Biochemist: The target is a helix-turn-helix transcriptional regulator from Kocuria palustris, or possibly one domain of it, with this sequence: MTTQVFQTDCAVTPGSHLAEWIEDCRLSKASAAWVLDLEPQRLDDVISGAQPIDAALAARLETRTTIPQLSWLRLERTYLQELARLGLTRPVRAAQRPHHDSTQESAPEH

The starting design is a minibinder of 75 residues: SRRHRDTVRRVIEILQEPRPDYARIVEGLEEVSPIPGFRERGLAVASYFLRGDRAEAIAILRELLREIERAIAAA

The predicted pose of the binder on its target:
Amino acid sequence: MTTQVFQTDCAVTPGSHLAEWIEDCRLSKASAAWVLDLEPQRLDDVISGAQPIDAALAARLETRTTIPQLSWLRLERTYLQELARLGLTRPVRAAQRPHHDSTQESAPEH
Amino acid sequence: SRRHRDTVRRVIEILQEPRPDYARIVEGLEEVSPIPGFRERGLAVASYFLRGDRAEAIAILRELLREIERAIAAA
Repeated sequence: MTTQVFQTDCAVTPGSHLAEWIEDCRLSKASAAWVLDLEPQRLDDVISGAQPIDAALAARLETRTTIPQLSWLRLERTYLQELARLGLTRPVRAAQRPHHDSTQESAPEH
Repeated sequence: SRRHRDTVRRVIEILQEPRPDYARIVEGLEEVSPIPGFRERGLAVASYFLRGDRAEAIAILRELLREIERAIAAA
């Protein structure tokens, strides 16, 4: 049974479908990155939506997941349309997210 | 090495089970991937078994096994 996208104040990334596939195969993310021939950080970025699914990755995903290349590209297009509808941009990688509230970084920490 | 030979044999056995454990197969493929030339063929094996073509995955693994056995015999 596929997970349906619920319309909320957030857009569902195309990578969430990839994360579902990984879980269905009972693979760790490390093993999934190996199978997909991806750097682990890139797999994380795709799942979070920080990196797009481009044509080369979509083709690789077709060979590994049996989900057609065009389906992945369509999910990417839908995601971009949802971001635009919500007035949002792609998320930033969490480990390197800039301070969203800070104007500068000269203050020493406690 | 003989460890790599045993790993490939084990992966072939798992692929012949009625419901193969994908995680164990991938672990085995990762283990042998440092052997020169084996990573690309291991990824091809993964592609075939994930698409349901176990026969082709096994054929590639038997070819890899023969290569390992030749290397052991030559040492």

How does it sit on the target?

Structural biologist: It presents its second and third helices. From helix 2, Tyr22 rests on the target's Cys25, and Val26 on Ser31 and Val35. The binder's Leu29, Glu30 and Ser33 gather around the target's Trp34, with Glu30 also hydrogen bonding to Ser31.

From helix 3, Arg39 forms a salt bridge with the target's Asp37, and Leu43 lies against Trp34, Val35 and Asp37. Further along, the binder's Ser47, Leu50 and Arg51 meet the target's Trp21 and the stretch from Glu62 to Thr66. All these structures, and every change in binding we discuss, are computed rather than measured.

Biochemist: What does E30D do, in the binder's second helix?

Structural biologist: Predicted affinity is essentially unchanged. Glu30 hydrogen bonds to the target's Ser31, whereas the shorter Asp30 bonds to Trp34, and both lie against that ring. One polar contact seems to substitute for the other. The starting design remains our reference, the best so far, on which each variant is built.

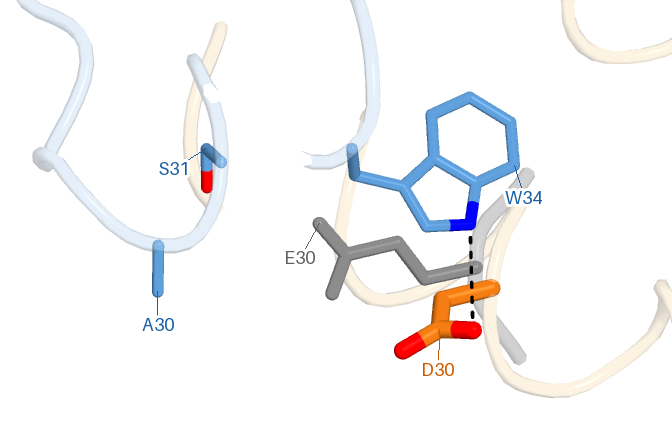
E30D is shown with the target's Ala30, Ser31 and Trp34, with the old side chain in gray, the new one in orange and target residues in blue. Dashes in these pictures mark polar contacts in a single prediction; the description keeps to bonds found in a majority of the models.

Biochemist: And S33F, one turn along?

Structural biologist: That is predicted to impair binding. Ser33 fits against the target's Trp34, but with phenylalanine the binder has no reliable placement. An aromatic partner for tryptophan sounds attractive, yet there may be too little room for one here. Serine stays.

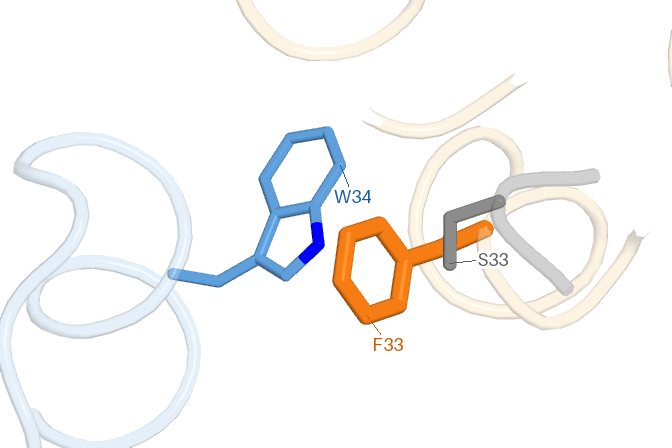
S33F is shown beside the target's Trp34.

Biochemist: What about G42L, in helix 3?

Structural biologist: It is expected to enhance affinity. Gly42 only grazes the target's Trp34, while leucine packs against it. The added side chain probably covers exposed ring surface, and leucine also generally suits a helix better than glycine. This variant becomes the reference.

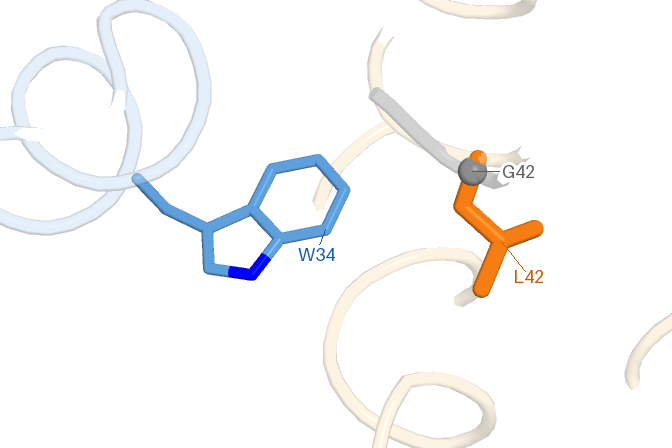
G42L is shown with the target's Trp34.

Biochemist: Back at position 33, how does S33I fare?

Structural biologist: Predicted affinity is much lower. In place of serine's close fit against the target's Trp34, we get no dependable arrangement of the complex. Both isoleucine and phenylalanine are larger and lack the hydroxyl, so I infer that this spot prefers something small and polar.

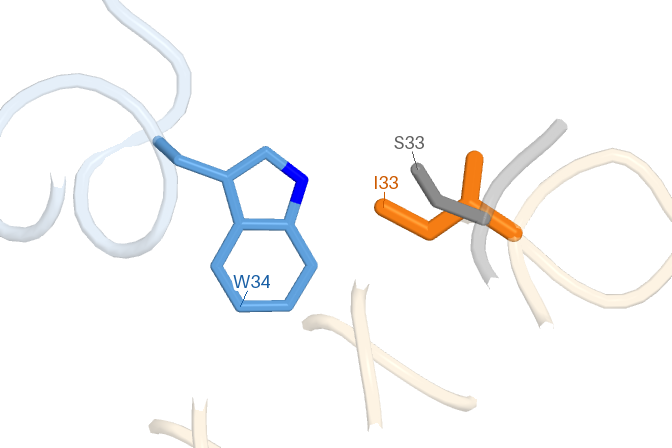
S33I appears next to the target's Trp34.

Biochemist: What happens with V8A, in the first helix?

Structural biologist: It is predicted to improve binding greatly, although neither valine nor alanine here makes lasting contact with the target. The differences lie elsewhere. The binder's Tyr22 now also packs against the target's Trp21 and Leu27, and Ser33 gains a hydrogen bond to Trp34. Meanwhile, Ser47 loses a hydrogen bond to the target's Arg64, and Leu50 leaves Trp21.

Alanine may let the binder's helices settle differently, but the contacts do not establish the cause. The reference now carries V8A/G42L.

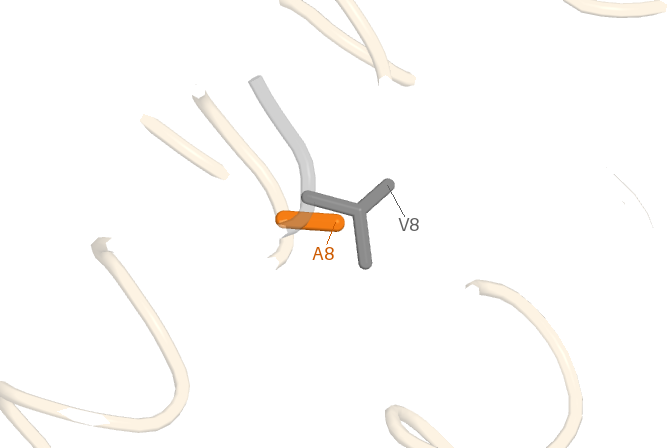
V8A is shown, with no target residue near enough to draw.

Biochemist: How about L29F, in helix 2?

Structural biologist: Expected affinity drops sharply. Phenylalanine still lies against the target's Trp34, as leucine does, but the surroundings shift. The binder's Tyr22 loses Trp21, Val26 loses Leu27, and Ser33 loses its hydrogen bond to Trp34. Its Arg39, Leu50 and Arg51 pick up packing, apparently without compensating. The larger ring may push helix 2 out of its seat.

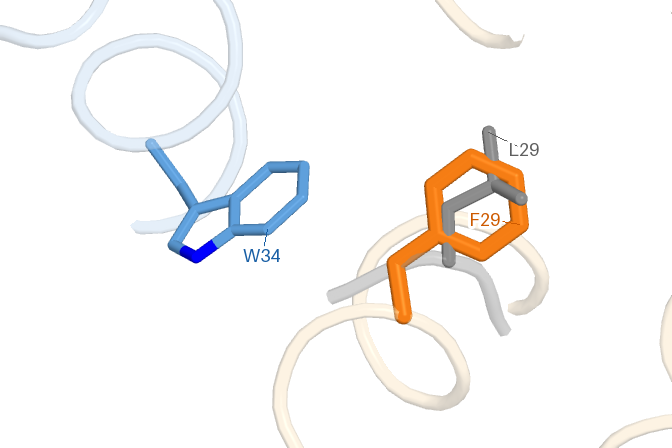
L29F is shown against the target's Trp34.

Biochemist: And E13A, in helix 1?

Structural biologist: Predicted binding stays about the same. Neither side chain engages the target consistently, and this charge seems dispensable. The reference keeps Glu13.

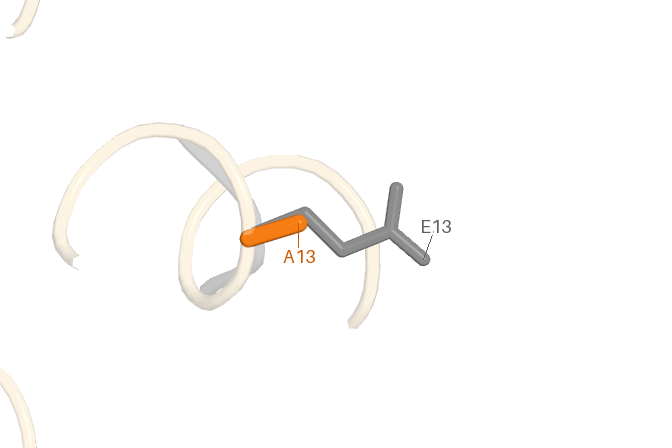
E13A is shown, with no target residue within drawing range.

Biochemist: What does I35V do, in the loop between helices 2 and 3?

Structural biologist: It has little effect on expected affinity. The binder's residue 35 makes no sustained target contact in either form, and removing one carbon is a conservative change. It is not carried forward.

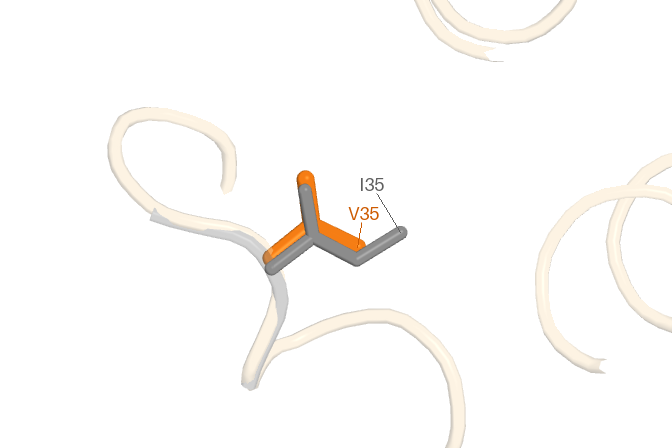
I35V is shown without target residues, as none lies close enough.

Biochemist: What about L43S, in helix 3?

Structural biologist: That is predicted to impair binding severely. In the reference, Leu43 spans the target's Trp34, Val35, Asp37 and Arg64. With serine, the binder has no convincing position on the target. Leucine can cover both hydrophobic residues and the nonpolar parts of charged ones, and a short polar side chain presumably leaves that space unfilled.

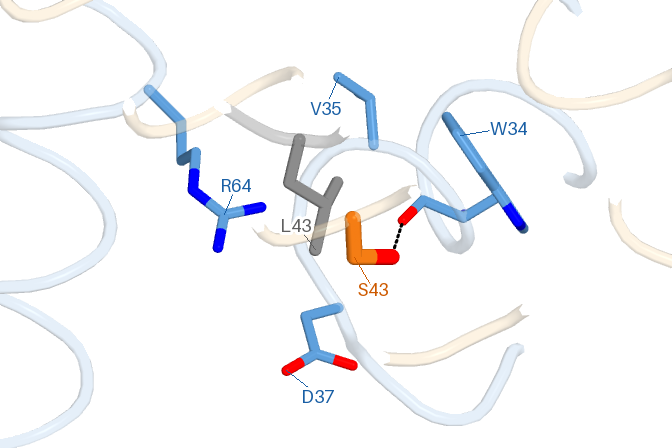
L43S is shown among the target's Trp34, Val35, Asp37 and Arg64.

Biochemist: And the same substitution in helix 2, L29S?

Structural biologist: Predicted affinity is far lower here too. Leu29 lies against the target's Trp34, while the serine variant yields no trustworthy complex. Taken with L29F, this suggests that the position needs hydrophobic bulk of about leucine's size and shape.

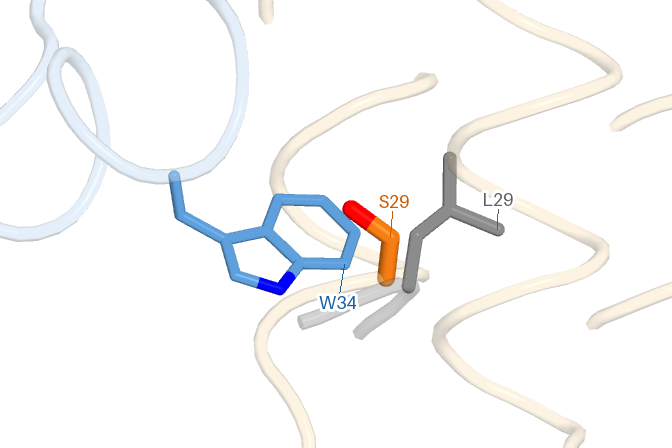
L29S is shown next to the target's Trp34.

Biochemist: How does V26T compare with the reference?

Structural biologist: It is expected to reduce affinity substantially. Val26 nestles among the target's Leu27, Ser31, Trp34 and Val35, and threonine keeps all but Val35. The binder's Tyr22 also loses Trp21 and Leu27, and Ser33 loses its hydrogen bond, although Leu50 gains Trp21 and Cys25.

Threonine has nearly valine's shape, with a hydroxyl replacing a methyl. The likely cost is burying that polar group in a mostly hydrophobic hollow.

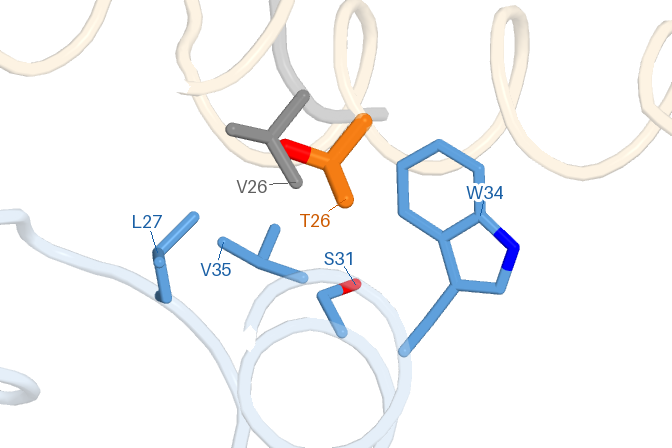
V26T is shown with the target's Leu27, Ser31, Trp34 and Val35.

Biochemist: What about Y22R, near the start of helix 2?

Structural biologist: Predicted binding is much weaker. Tyr22 covers the target's Trp21, Cys25 and Leu27. Arginine keeps only Cys25 of those and adds a hydrogen bond to the backbone of Asp24, while the binder's Leu50 picks up Trp21. A flexible, charged chain seems a poor replacement for a flat ring on this nonpolar patch.

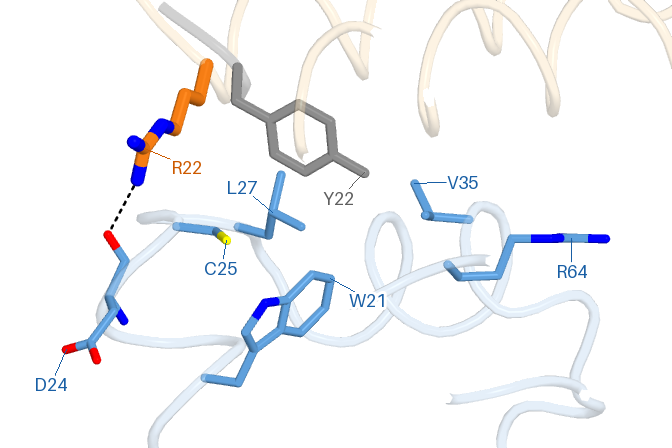
Y22R is shown with target residues including Trp21, Asp24, Cys25 and Leu27.

Biochemist: And Y22V?

Structural biologist: It is predicted to impair binding, though less drastically. Valine touches the target's Cys25 but misses Trp21 and Leu27, and the binder's Ser47 loses its hydrogen bond to the Thr63 backbone. Being hydrophobic is apparently not enough without tyrosine's reach.

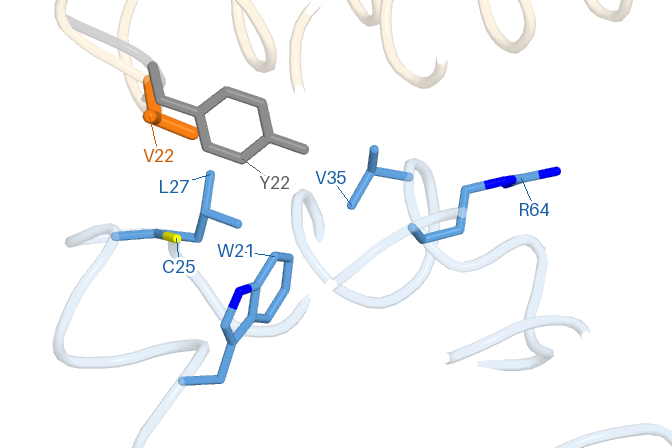
Y22V is shown with target residues including Trp21, Cys25 and Leu27.

Biochemist: Returning to position 26, what does V26N do?

Structural biologist: Expected affinity falls steeply. Valine's fit among the target's Leu27, Ser31, Trp34 and Val35 gives way to an uncertain placement of the whole binder. As with threonine, the inference is that this hollow disfavors polar groups.

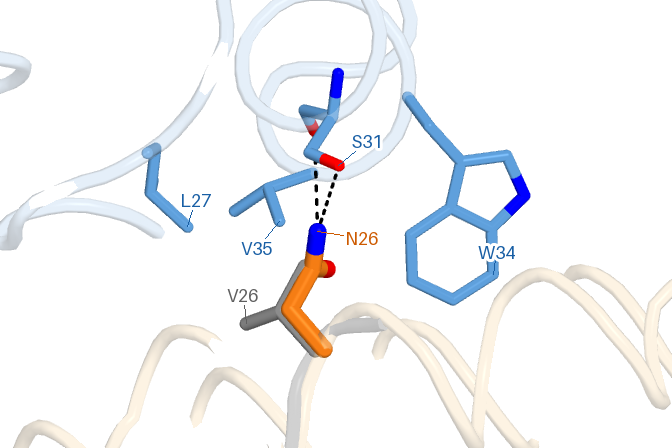
V26N appears among the target's Leu27, Ser31, Trp34 and Val35.

Biochemist: How does L42Y fare in helix 3?

Structural biologist: Predicted affinity is lower. Tyrosine packs against the target's Trp34 just as leucine does, and the binder's Leu50 even gains Thr65, so the contacts do not explain the decline. Perhaps glycine is too small and tyrosine too bulky. Leucine stays.

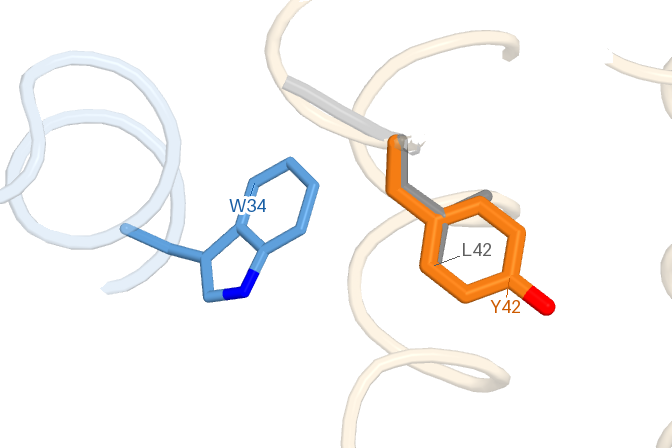
L42Y is shown beside the target's Trp34.

Biochemist: And E27S, in helix 2?

Structural biologist: Binding is predicted to be about the same. Glu27 only brushes the target's Ser31, and serine has no persistent contact. That marginal touch seems to contribute little, and the reference is unchanged.

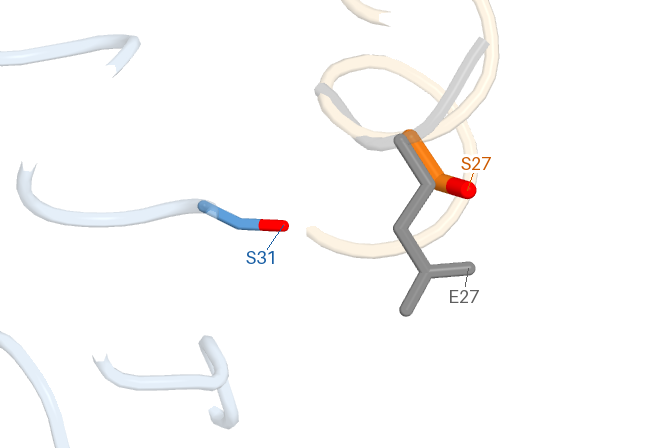
E27S is shown with the target's Ser31.

Biochemist: What happens with R39F, in helix 3?

Structural biologist: It is expected to reduce affinity greatly. Arg39 forms a salt bridge with the target's Asp37, which phenylalanine cannot do, and the variant has no well-defined binding position. The charge pair probably helps locate the binder, though the ring's shape could also be a problem.

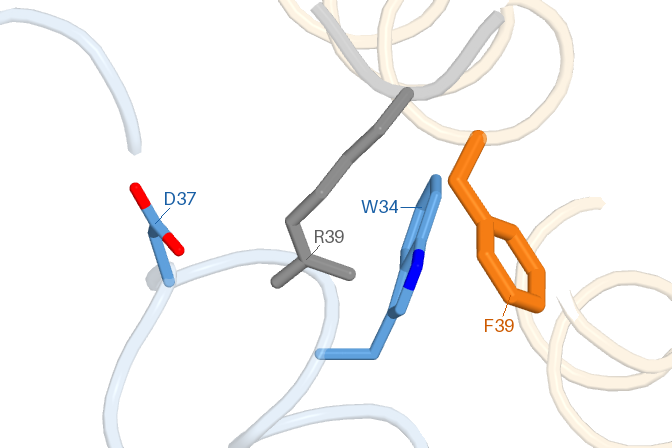
R39F, laid onto the earlier design's pose, is shown with the target's Trp34 and Asp37.

Biochemist: What about the charge reversal R24E, in helix 2?

Structural biologist: That is predicted to improve binding. Neither residue holds a contact with the target, but helix 3 gains some. The binder's Glu40 forms a salt bridge with Arg64, Leu50 packs against Thr65, and Arg51 hydrogen bonds to the Thr63 backbone. The altered charge may shift how the binder sits, although the link is unclear. R24E joins the reference.

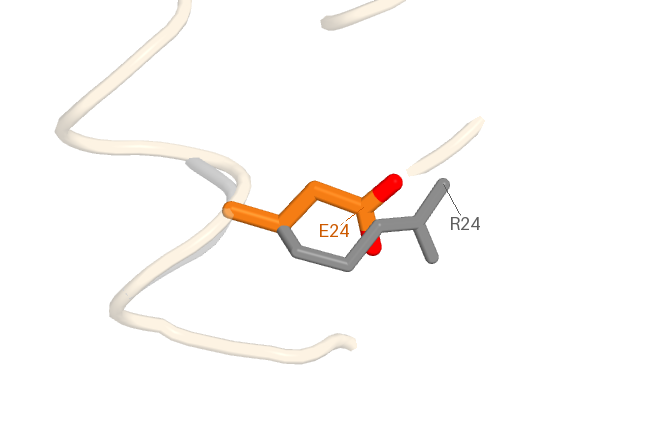
R24E is shown, with no target residue close enough to include.

Biochemist: And Y22W on that background?

Structural biologist: Predicted affinity is far lower. Tryptophan keeps the target's Cys25 and Leu27 and reaches Val35, but loses Trp21. The binder's Val26 loses Val35, and both the Glu40 salt bridge and the Arg51 backbone hydrogen bond disappear. The larger ring may intrude on Val26's space and displace the binder. Tyrosine seems to fit better than any of its three replacements.

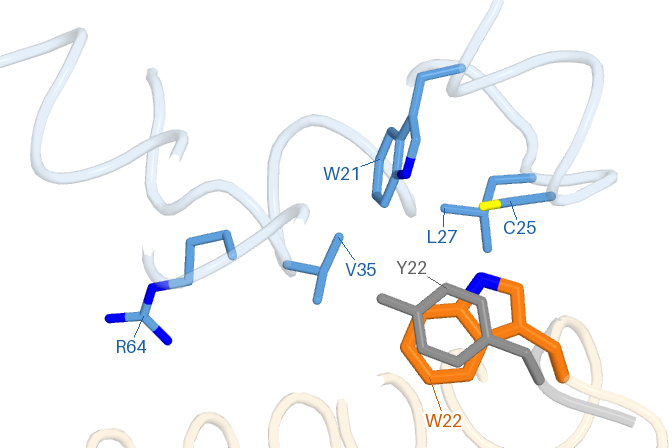
Y22W is shown with target residues including Trp21, Cys25, Leu27 and Val35.

Biochemist: Which design comes out best overall?

Structural biologist: The one carrying V8A/R24E/G42L. Its predicted binding is far better than the starting design's, and its interface is modelled with confidence. Its sequence is: SRRHRDTARRVIEILQEPRPDYAEIVEGLEEVSPIPGFRERLLAVASYFLRGDRAEAIAILRELLREIERAIAAA

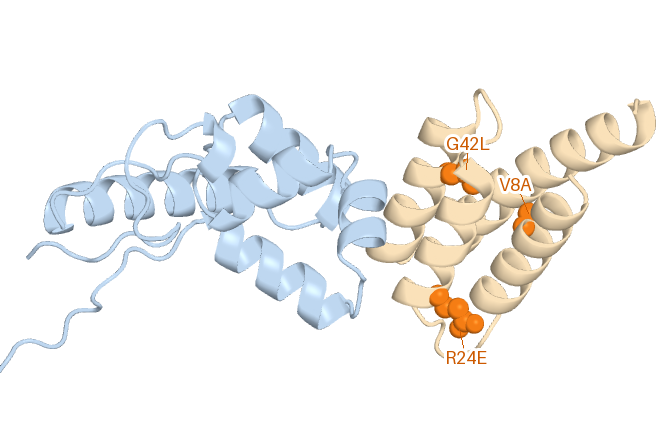
The whole final complex is shown with the target in pale blue, the binder in pale orange and the side chains that differ from the start as orange spheres.

Biochemist: So what does this target want from a binder?

Structural biologist: The predictions favor a close hydrophobic fit around the target's Trp34, supplied by leucines at binder positions 29, 42 and 43, with a small serine at 33 hydrogen bonding to the ring. They favor nonpolar valine at 26, between the target's Leu27 and Val35, and tyrosine at 22, across Trp21, Cys25 and Leu27.

Among polar contacts, they favor the binder's Arg39 opposite the target's Asp37. The final model also pairs the binder's Asp21 with Arg26 and Glu40 with Arg64, although Glu40 sits near the like-charged Asp37, and it bonds Ser47 and Arg51 to the Thr63 backbone. No variant tests those residues directly. Away from the interface, the binder's Ala8 and Glu24 are preferred, while positions 13, 27, 30 and 35 tolerate the changes tried.

The predictions argue against polar replacements at 26, 29 and 43, bulky hydrophobic residues at 33, and aromatic rings at 29, 39 and 42. At 22, they disfavor trading tyrosine for a smaller, larger or charged side chain.